# Mutating a nanobody against the ADP-ribose pyrophosphatase YjhB

The surface this nanobody covered on YjhB, a NUDIX-family enzyme, was mostly a loop and the strand after it, mixing hydrophobic and acidic side chains with exposed backbone.

Target: MSVDPRVDPAVSCVFVCHDDAGRVLLARRGAGARDEPGTWDTGAGALEHGESFADAVRREVREEYTAAALDVQTIGVRNILRSGSHWVAVVNAVRVDPAAVAIGEPHKFDELGWFALDALPSPLHSQLPATIELFRAAAR

Starting nanobody: QVQLQESGGGLVQAGGSLRLSCAASGSTISGKPTTWYRQAPGKQREWVATMFTDRPPKYASSVEGRFTLSRDNAKNTVYLQMNSLKPEDTAVYYCNLAVGLKQYWGQGTQVTVSS

Predicted starting complex, target first:
Amino acid sequence: MSVDPRVDPAVSCVFVCHDDAGRVLLARRGAGARDEPGTWDTGAGALEHGESFADAVRREVREEYTAAALDVQTIGVRNILRSGSHWVAVVNAVRVDPAAVAIGEPHKFDELGWFALDALPSPLHSQLPATIELFRAAAR
Amino acid sequence: QVQLQESGGGLVQAGGSLRLSCAASGSTISGKPTTWYRQAPGKQREWVATMFTDRPPKYASSVEGRFTLSRDNAKNTVYLQMNSLKPEDTAVYYCNLAVGLKQYWGQGTQVTVSS
Repeated sequence: MSVDPRVDPAVSCVFVCHDDAGRVLLARRGAGARDEPGTWDTGAGALEHGESFADAVRREVREEYTAAALDVQTIGVRNILRSGSHWVAVVNAVRVDPAAVAIGEPHKFDELGWFALDALPSPLHSQLPATIELFRAAAR
Repeated sequence: QVQLQESGGGLVQAGGSLRLSCAASGSTISGKPTTWYRQAPGKQREWVATMFTDRPPKYASSVEGRFTLSRDNAKNTVYLQMNSLKPEDTAVYYCNLAVGLKQYWGQGTQVTVSS
């Protein structure tokens, strides 16, 4: 059973995957995306009953990107009230091995890319700038 | 130079069956997600089915129970078996292979279901 964020607050675990070269992994949202298709964003997944934040992130990174989460750090929480929906986003910085990364869920997004923080792609998902601000603050 | 070639489309009566094939070159299909989409005239491309690497395939509700994915790694080919076809299944069907960070598309094969 999943929570409908248009009825009740739902918890999402957001994961900013990064490498040793100062880059972040973003996905271009596909035509089947819940909102804002064609925009670039991090990955995210709903928290399941009984999961810690780190376990949810490990599961989702494996599912979406085929990669192991090598280091998971919760870096903030965002309370998102948009367009009749309510998401509580638990934001995590996640180190991954770039060589292990591949598209795991092709029906959700059509491309992955590695980007330096000063050279992000366009267009961005409306929520990505706030997520990246948390990541920048934590990377110090 | 990943290339995908769909085949097996054609004209069929409602209630009939077709098997679409998607032959890949420039990459193996083994260990990689594959997806079928379709596009009817004047409509947006819609997701039909995905074969994952680590879990059971998923199907759009409109085709579940009627369509079945399979693969033959030796022939580097993915199949979509389409049974109990309906006129609303009429579309160009496209296969897609996810390789690394990108997805690759075939040119499509026409399926026409007459009533």

All structures and binding outcomes here were computed, and none was measured. Residues are numbered sequentially along each chain, without an antibody numbering scheme. Each variant was built on the running best and compared with it.

## Lysine in place of Arg55

Lysine in place of the binder's Arg55 seemed to hurt predicted binding. Both residues formed a salt bridge from CDR2 to the target's Glu105, so charge alone was apparently not enough.

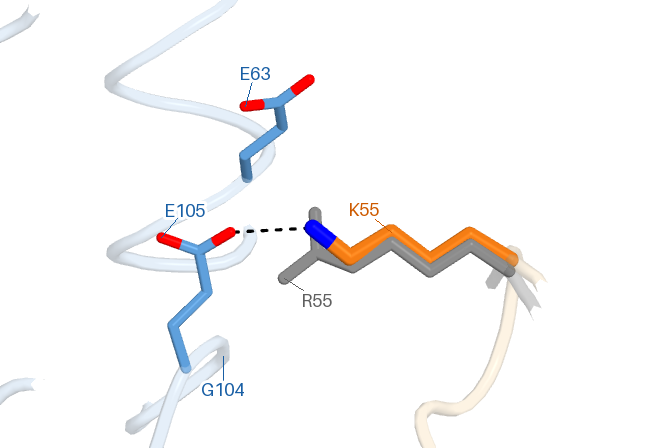
Lysine in place of Arg55 near target Glu63, Gly104 and Glu105, with the old side chain gray, the new one orange and the target blue. These views use one predicted model apiece and draw its polar contacts as dashes; the discussion ignores those that don't recur across predictions.

## Serine in place of Gln103

Serine in place of CDR3's Gln103 was a predicted improvement and became the running best. Glutamine had hydrogen-bonded to the backbone of target Pro106 and Phe109. Serine concentrated on target Asp110, touching it and bonding to its backbone, including a main-chain pairing. The shorter side chain may have let CDR3 settle against the strand. Binder Tyr37 also gained contact with target Ala31.

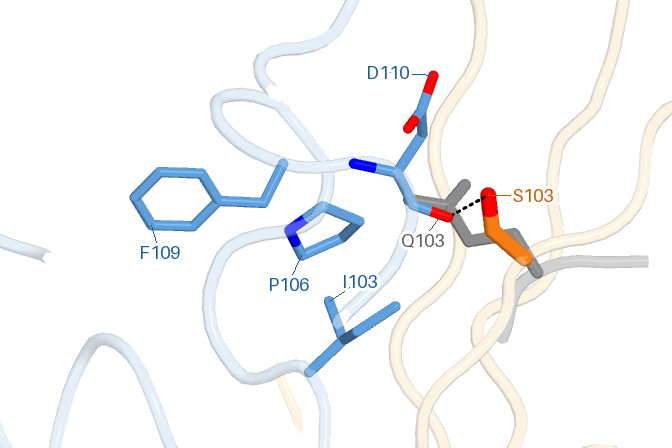
Serine in place of Gln103, with target Ile103, Pro106, Phe109 and Asp110.

## Tyrosine in place of Arg55

Tyrosine in place of Arg55 came out far below the running best, with no reliable predicted pose. In the running best, the arginine formed salt bridges with target Glu63 and Glu105 and hydrogen bonds to the backbone of Glu63 and Gly104. A neutral ring probably could not serve this acidic patch.

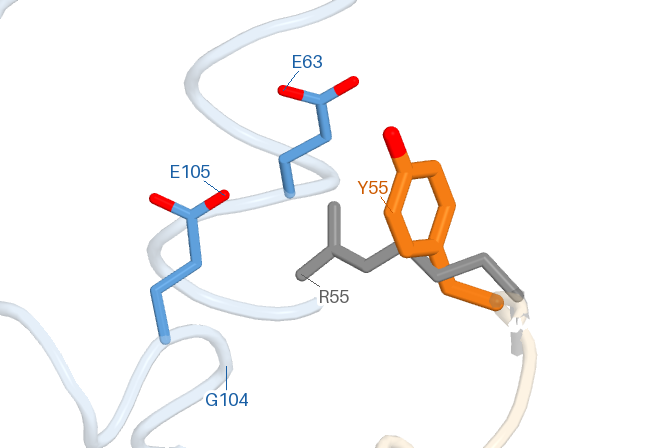
Tyrosine in place of Arg55, overlaid on the earlier pose beside target Glu63, Gly104 and Glu105.

## Glycine in place of Leu101

With glycine in place of CDR3's Leu101, predicted binding fell sharply and the pose became uncertain. Leucine had rested against target Val101 and Leu112 while pairing with the Leu112 backbone. Glycine likely gave up that hydrophobic anchor and loosened the loop.

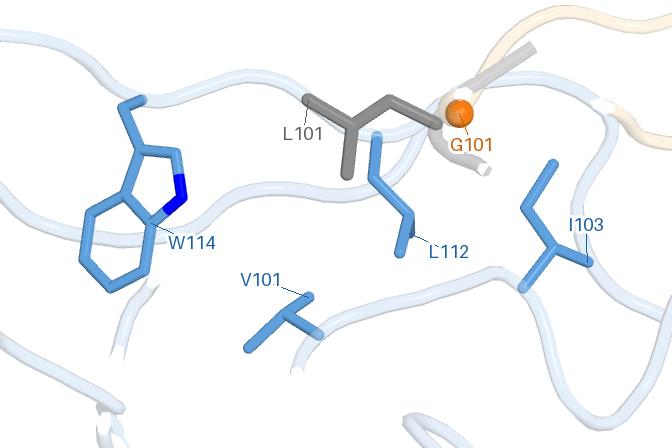
Glycine in place of Leu101, overlaid on the earlier pose beside target Val101 and Leu112.

## Tyrosine, phenylalanine and asparagine at 33, 55 and 100

Tyrosine in place of Pro33, phenylalanine in place of Arg55 and asparagine in place of Gly100 gave a seemingly much weaker binder, which the model could not place reliably. Pro33 had touched target Pro106, and Gly100 had paired with the backbone of target Ile103. Losing arginine's charge may have sufficed, but the three effects were inseparable.

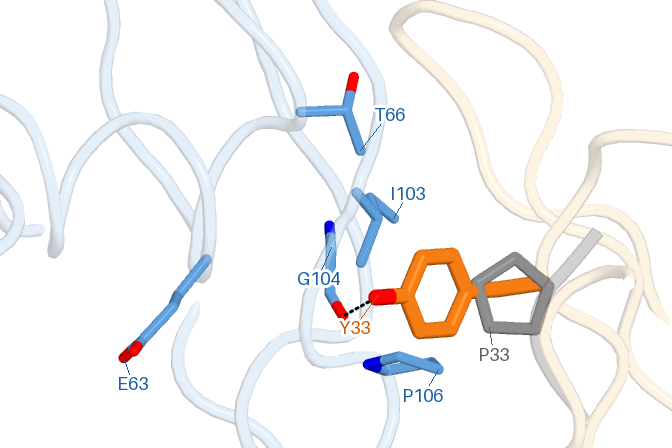
Tyrosine in place of Pro33, with target Glu63, Gly104 and Pro106.

## Methionine and tyrosine at 35 and 101

Methionine in place of Thr35 with tyrosine in place of Leu101 seemed to hurt predicted binding badly. Methionine lay against target Pro106 and His107, which threonine had only grazed. Tyrosine kept leucine's contacts and added hydrogen bonds to target Trp114 and the Pro98 backbone. However, binder Tyr37 and Arg55 lost their bonds to the backbone of Pro106 and Gly104, respectively, suggesting that the added bulk shifted the fit.

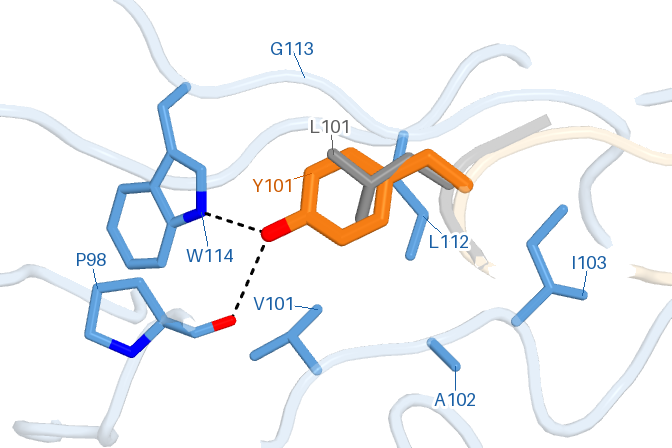
Tyrosine in place of Leu101, with target Pro98, Val101, Leu112 and Trp114.

## Leucine and alanine at 98 and 101

Leucine in place of Ala98 with alanine in place of Leu101 was a large predicted step backward, leaving no dependable pose. Ala98 had sat against target Ile103. Leucine might have crowded that spot, while alanine was probably too short to fill the space by target Val101 and Leu112.

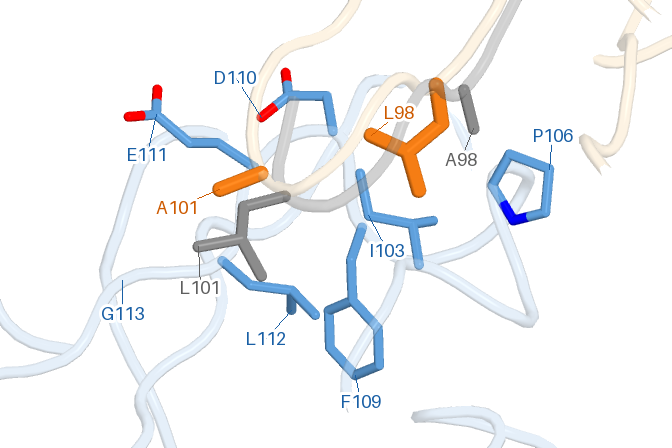
Leucine in place of Ala98 and alanine in place of Leu101, overlaid on the earlier pose near target Ile103 and Leu112.

## Leucine, tyrosine and arginine at 52, 98 and 101

Leucine in place of Phe52, tyrosine in place of Ala98 and arginine in place of Leu101 ranked far lower, without a convincing modelled complex. Phe52 had touched target Glu105 and His107. A ring at 98 or a charge at the hydrophobic 101 site could each have been responsible.

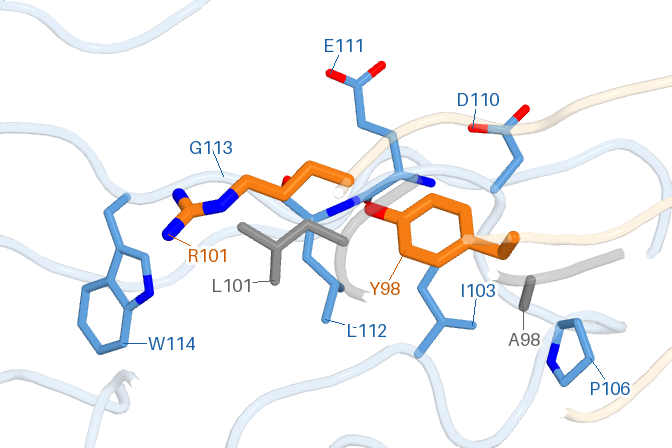
Tyrosine in place of Ala98 and arginine in place of Leu101, overlaid on the earlier pose near target Ile103 and Leu112.

## Phenylalanine and glutamine at 100 and 103

With phenylalanine in place of Gly100 and glutamine in place of Ser103, predicted binding dropped steeply and no pose was trustworthy. Both positions had paired with target backbone, at Ile103 and Asp110. Restoring glutamine undid the earlier gain, and the ring may have obstructed the close approach glycine allowed.

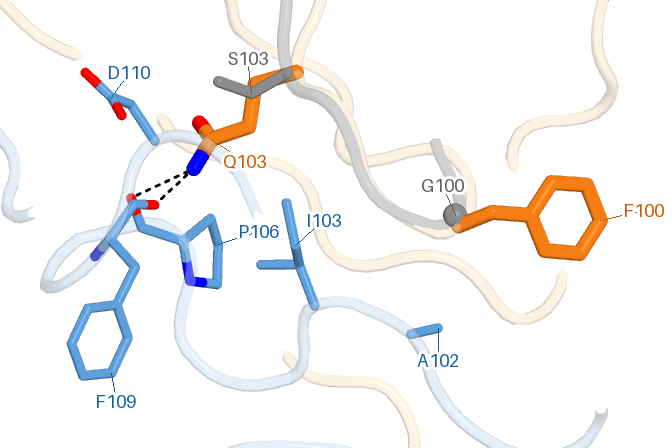
Phenylalanine in place of Gly100 and glutamine in place of Ser103, with target Ile103 and Asp110.

## Leucine and valine at 52 and 53

Leucine in place of Phe52 with valine in place of Thr53 gave a seemingly stronger binder in the model, and both were carried forward. Leucine kept contact with target Glu105 but lost His107, while binder Pro33 gained target Gly104. Neither residue at 53 touched the target consistently. CDR2 may have fitted more easily, though neither mutation was tested alone.

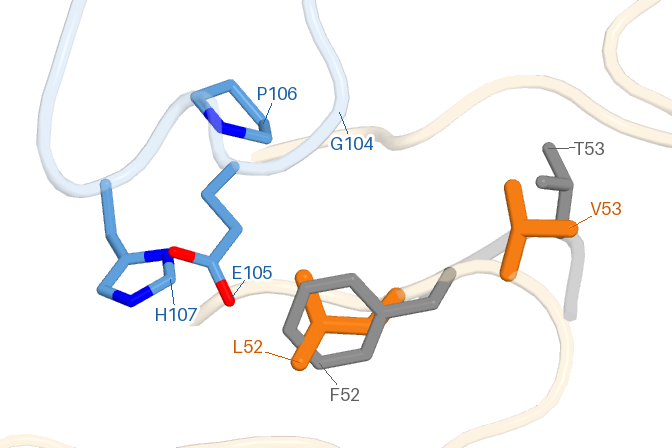
Leucine in place of Phe52 and valine in place of Thr53, with target Glu105 and His107.

## Asparagine, glutamate and arginine at 32, 58 and 102

Asparagine in place of Lys32, glutamate in place of Lys58 and arginine in place of Lys102 seemed not to matter for predicted binding. Position 32 had no lasting target contact either way. Glutamate hydrogen-bonded to target His107, which lysine had simply touched, and binder Ala98 gained target Pro106. Arginine lost lysine's salt bridge to target Glu111. The running best stood.

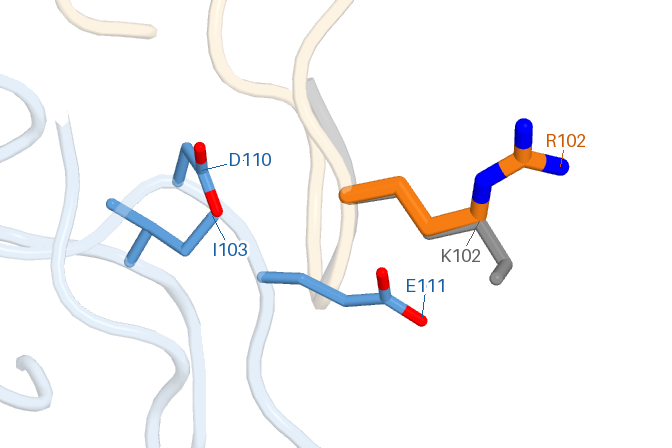
Arginine in place of Lys102, with target Ile103, Asp110 and Glu111.

## Arginine in place of Lys102

On its own, arginine in place of Lys102 was neither a predicted gain nor a loss, and was not kept. It only brushed target Ile103 and Asp110, suggesting that the lost Glu111 salt bridge had contributed little.

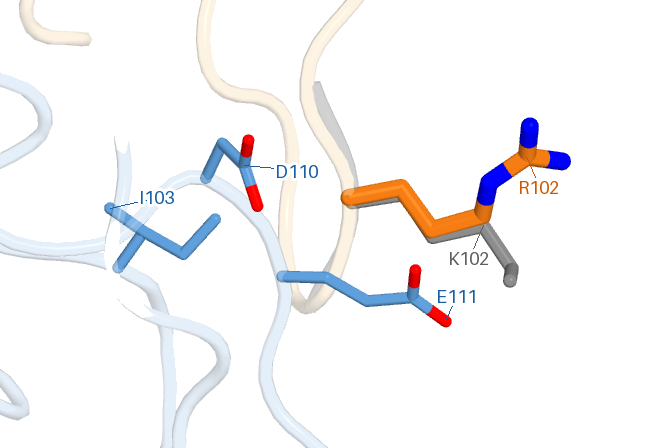
The single mutation, arginine in place of Lys102, near target Ile103, Asp110 and Glu111.

## Glutamate and arginine at 58 and 102

Glutamate in place of Lys58 with arginine in place of Lys102 fell below the running best in the predictions. Since arginine alone was neutral, glutamate appeared costly here, despite again bonding to target His107. The contacts did not explain why including asparagine at 32 had offset this.

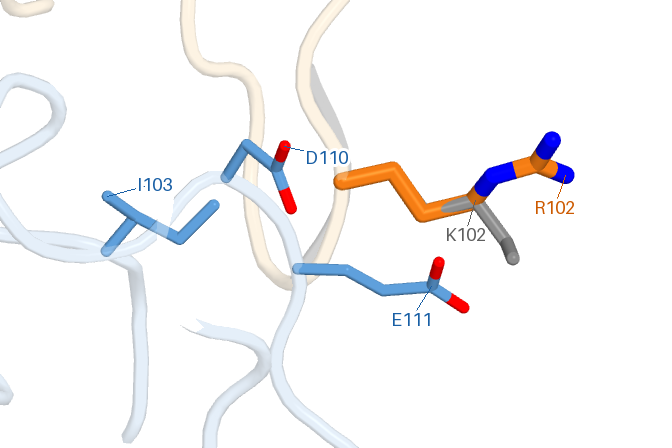
Arginine in place of Lys102 in the double mutant, with target Ile103, Asp110 and Glu111.

## Asparagines at 31 and 58, glycine at 101

With asparagine in place of both Gly31 and Lys58, and glycine in place of Leu101, predicted binding plunged and the pose was unresolved. Binder Gly31 had made no regular contact, and Lys58 had touched target His107. Glycine at 101 had already done comparable damage alone, so the asparagines could not be judged.

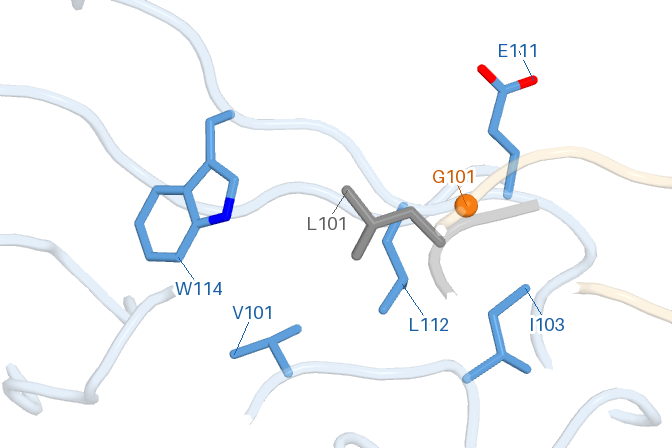
Glycine in place of Leu101, overlaid on the earlier pose near target Val101, Ile103 and Leu112.

## Isoleucine in place of Leu101

Isoleucine in place of Leu101 gave a seemingly weaker binder in the model. It retained the contacts with target Val101 and Leu112, backbone bond included. The site was probably sensitive to shape, since isoleucine branches nearer the main chain.

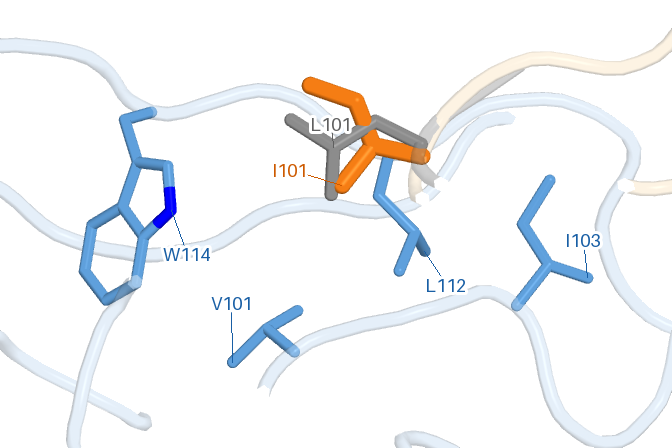
Isoleucine in place of Leu101, with target Val101, Leu112 and Trp114.

## Lysine in place of Arg55, on the updated binder

Lysine in place of Arg55 seemed to hurt predicted binding greatly this time. Arginine had touched target Glu63 and Glu105, salt-bridged to Glu105 and bonded to the Glu63 and Gly104 backbone. Lysine managed only a salt bridge to Glu63, presumably because its amine cannot span the partners that a broad guanidinium group can.

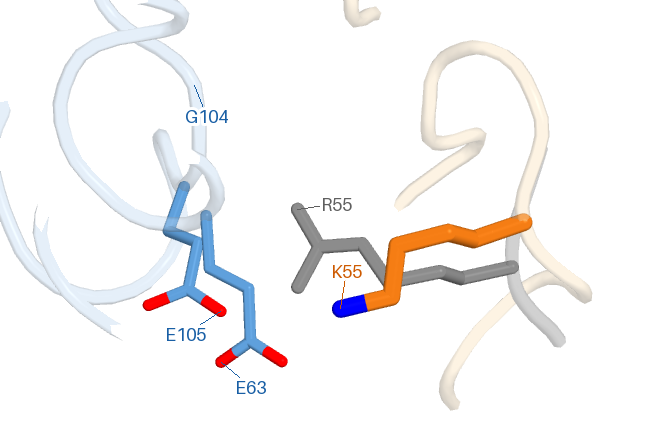
Lysine in place of Arg55, with target Glu63, Gly104 and Glu105.

## Glutamate, glycine and arginine at 58, 96 and 102

Glutamate in place of Lys58, glycine in place of Asn96 and arginine in place of Lys102 were a predicted improvement, and all were kept. The same variant without glycine had lost ground, so glycine made the difference in this combination. Position 96 had no consistent target contact before or after, implying an indirect effect.

Binder Thr50 gained contact and a hydrogen bond with target His107, and Ala98 again reached Pro106. Glu58 bonded to His107 but sat near the like-charged target Glu105, while Arg55 lost its bond to the Gly104 backbone.

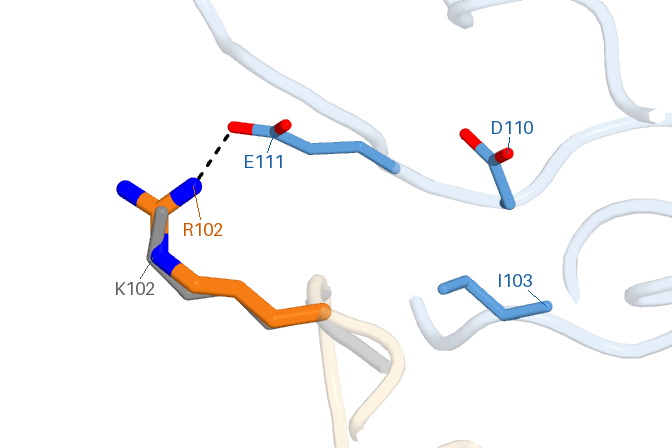
Arginine in place of Lys102 in the triple mutant, with target Ile103, Asp110 and Glu111.

## What this target wants from a binder

The overall best carried Leu52, Val53, Glu58, Gly96, Arg102 and Ser103. It was predicted to bind far better than the starting nanobody, with a confidently modelled interface.

Final nanobody: QVQLQESGGGLVQAGGSLRLSCAASGSTISGKPTTWYRQAPGKQREWVATMLVDRPPEYASSVEGRFTLSRDNAKNTVYLQMNSLKPEDTAVYYCGLAVGLRSYWGQGTQVTVSS

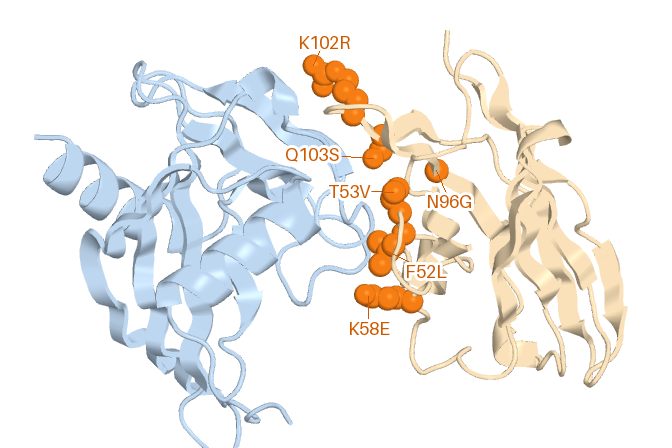
The final complex, with the target pale blue, the binder pale orange and the mutated side chains as orange spheres.

The predictions favored arginine at binder position 55, between target Glu63 and Glu105, and leucine at 101, against target Val101 and Leu112. They favored a CDR3 that paired backbones with the target, Gly100 with Ile103, Leu101 with Leu112 and a small serine at 103 with Asp110. Binder Pro33, Thr35, Trp47, Thr50 and Ala98 covered target Pro106 and His107. Leu52 with Val53 helped as a pair, and Gly96 helped alongside Glu58 and Arg102.

The predictions disfavored lysine or aromatics at 55 and every replacement tried at 101, even isoleucine. Larger residues at 98 and 100 also looked risky, although they were tested only in combination. Extra contacts alone were no assurance of better predicted binding.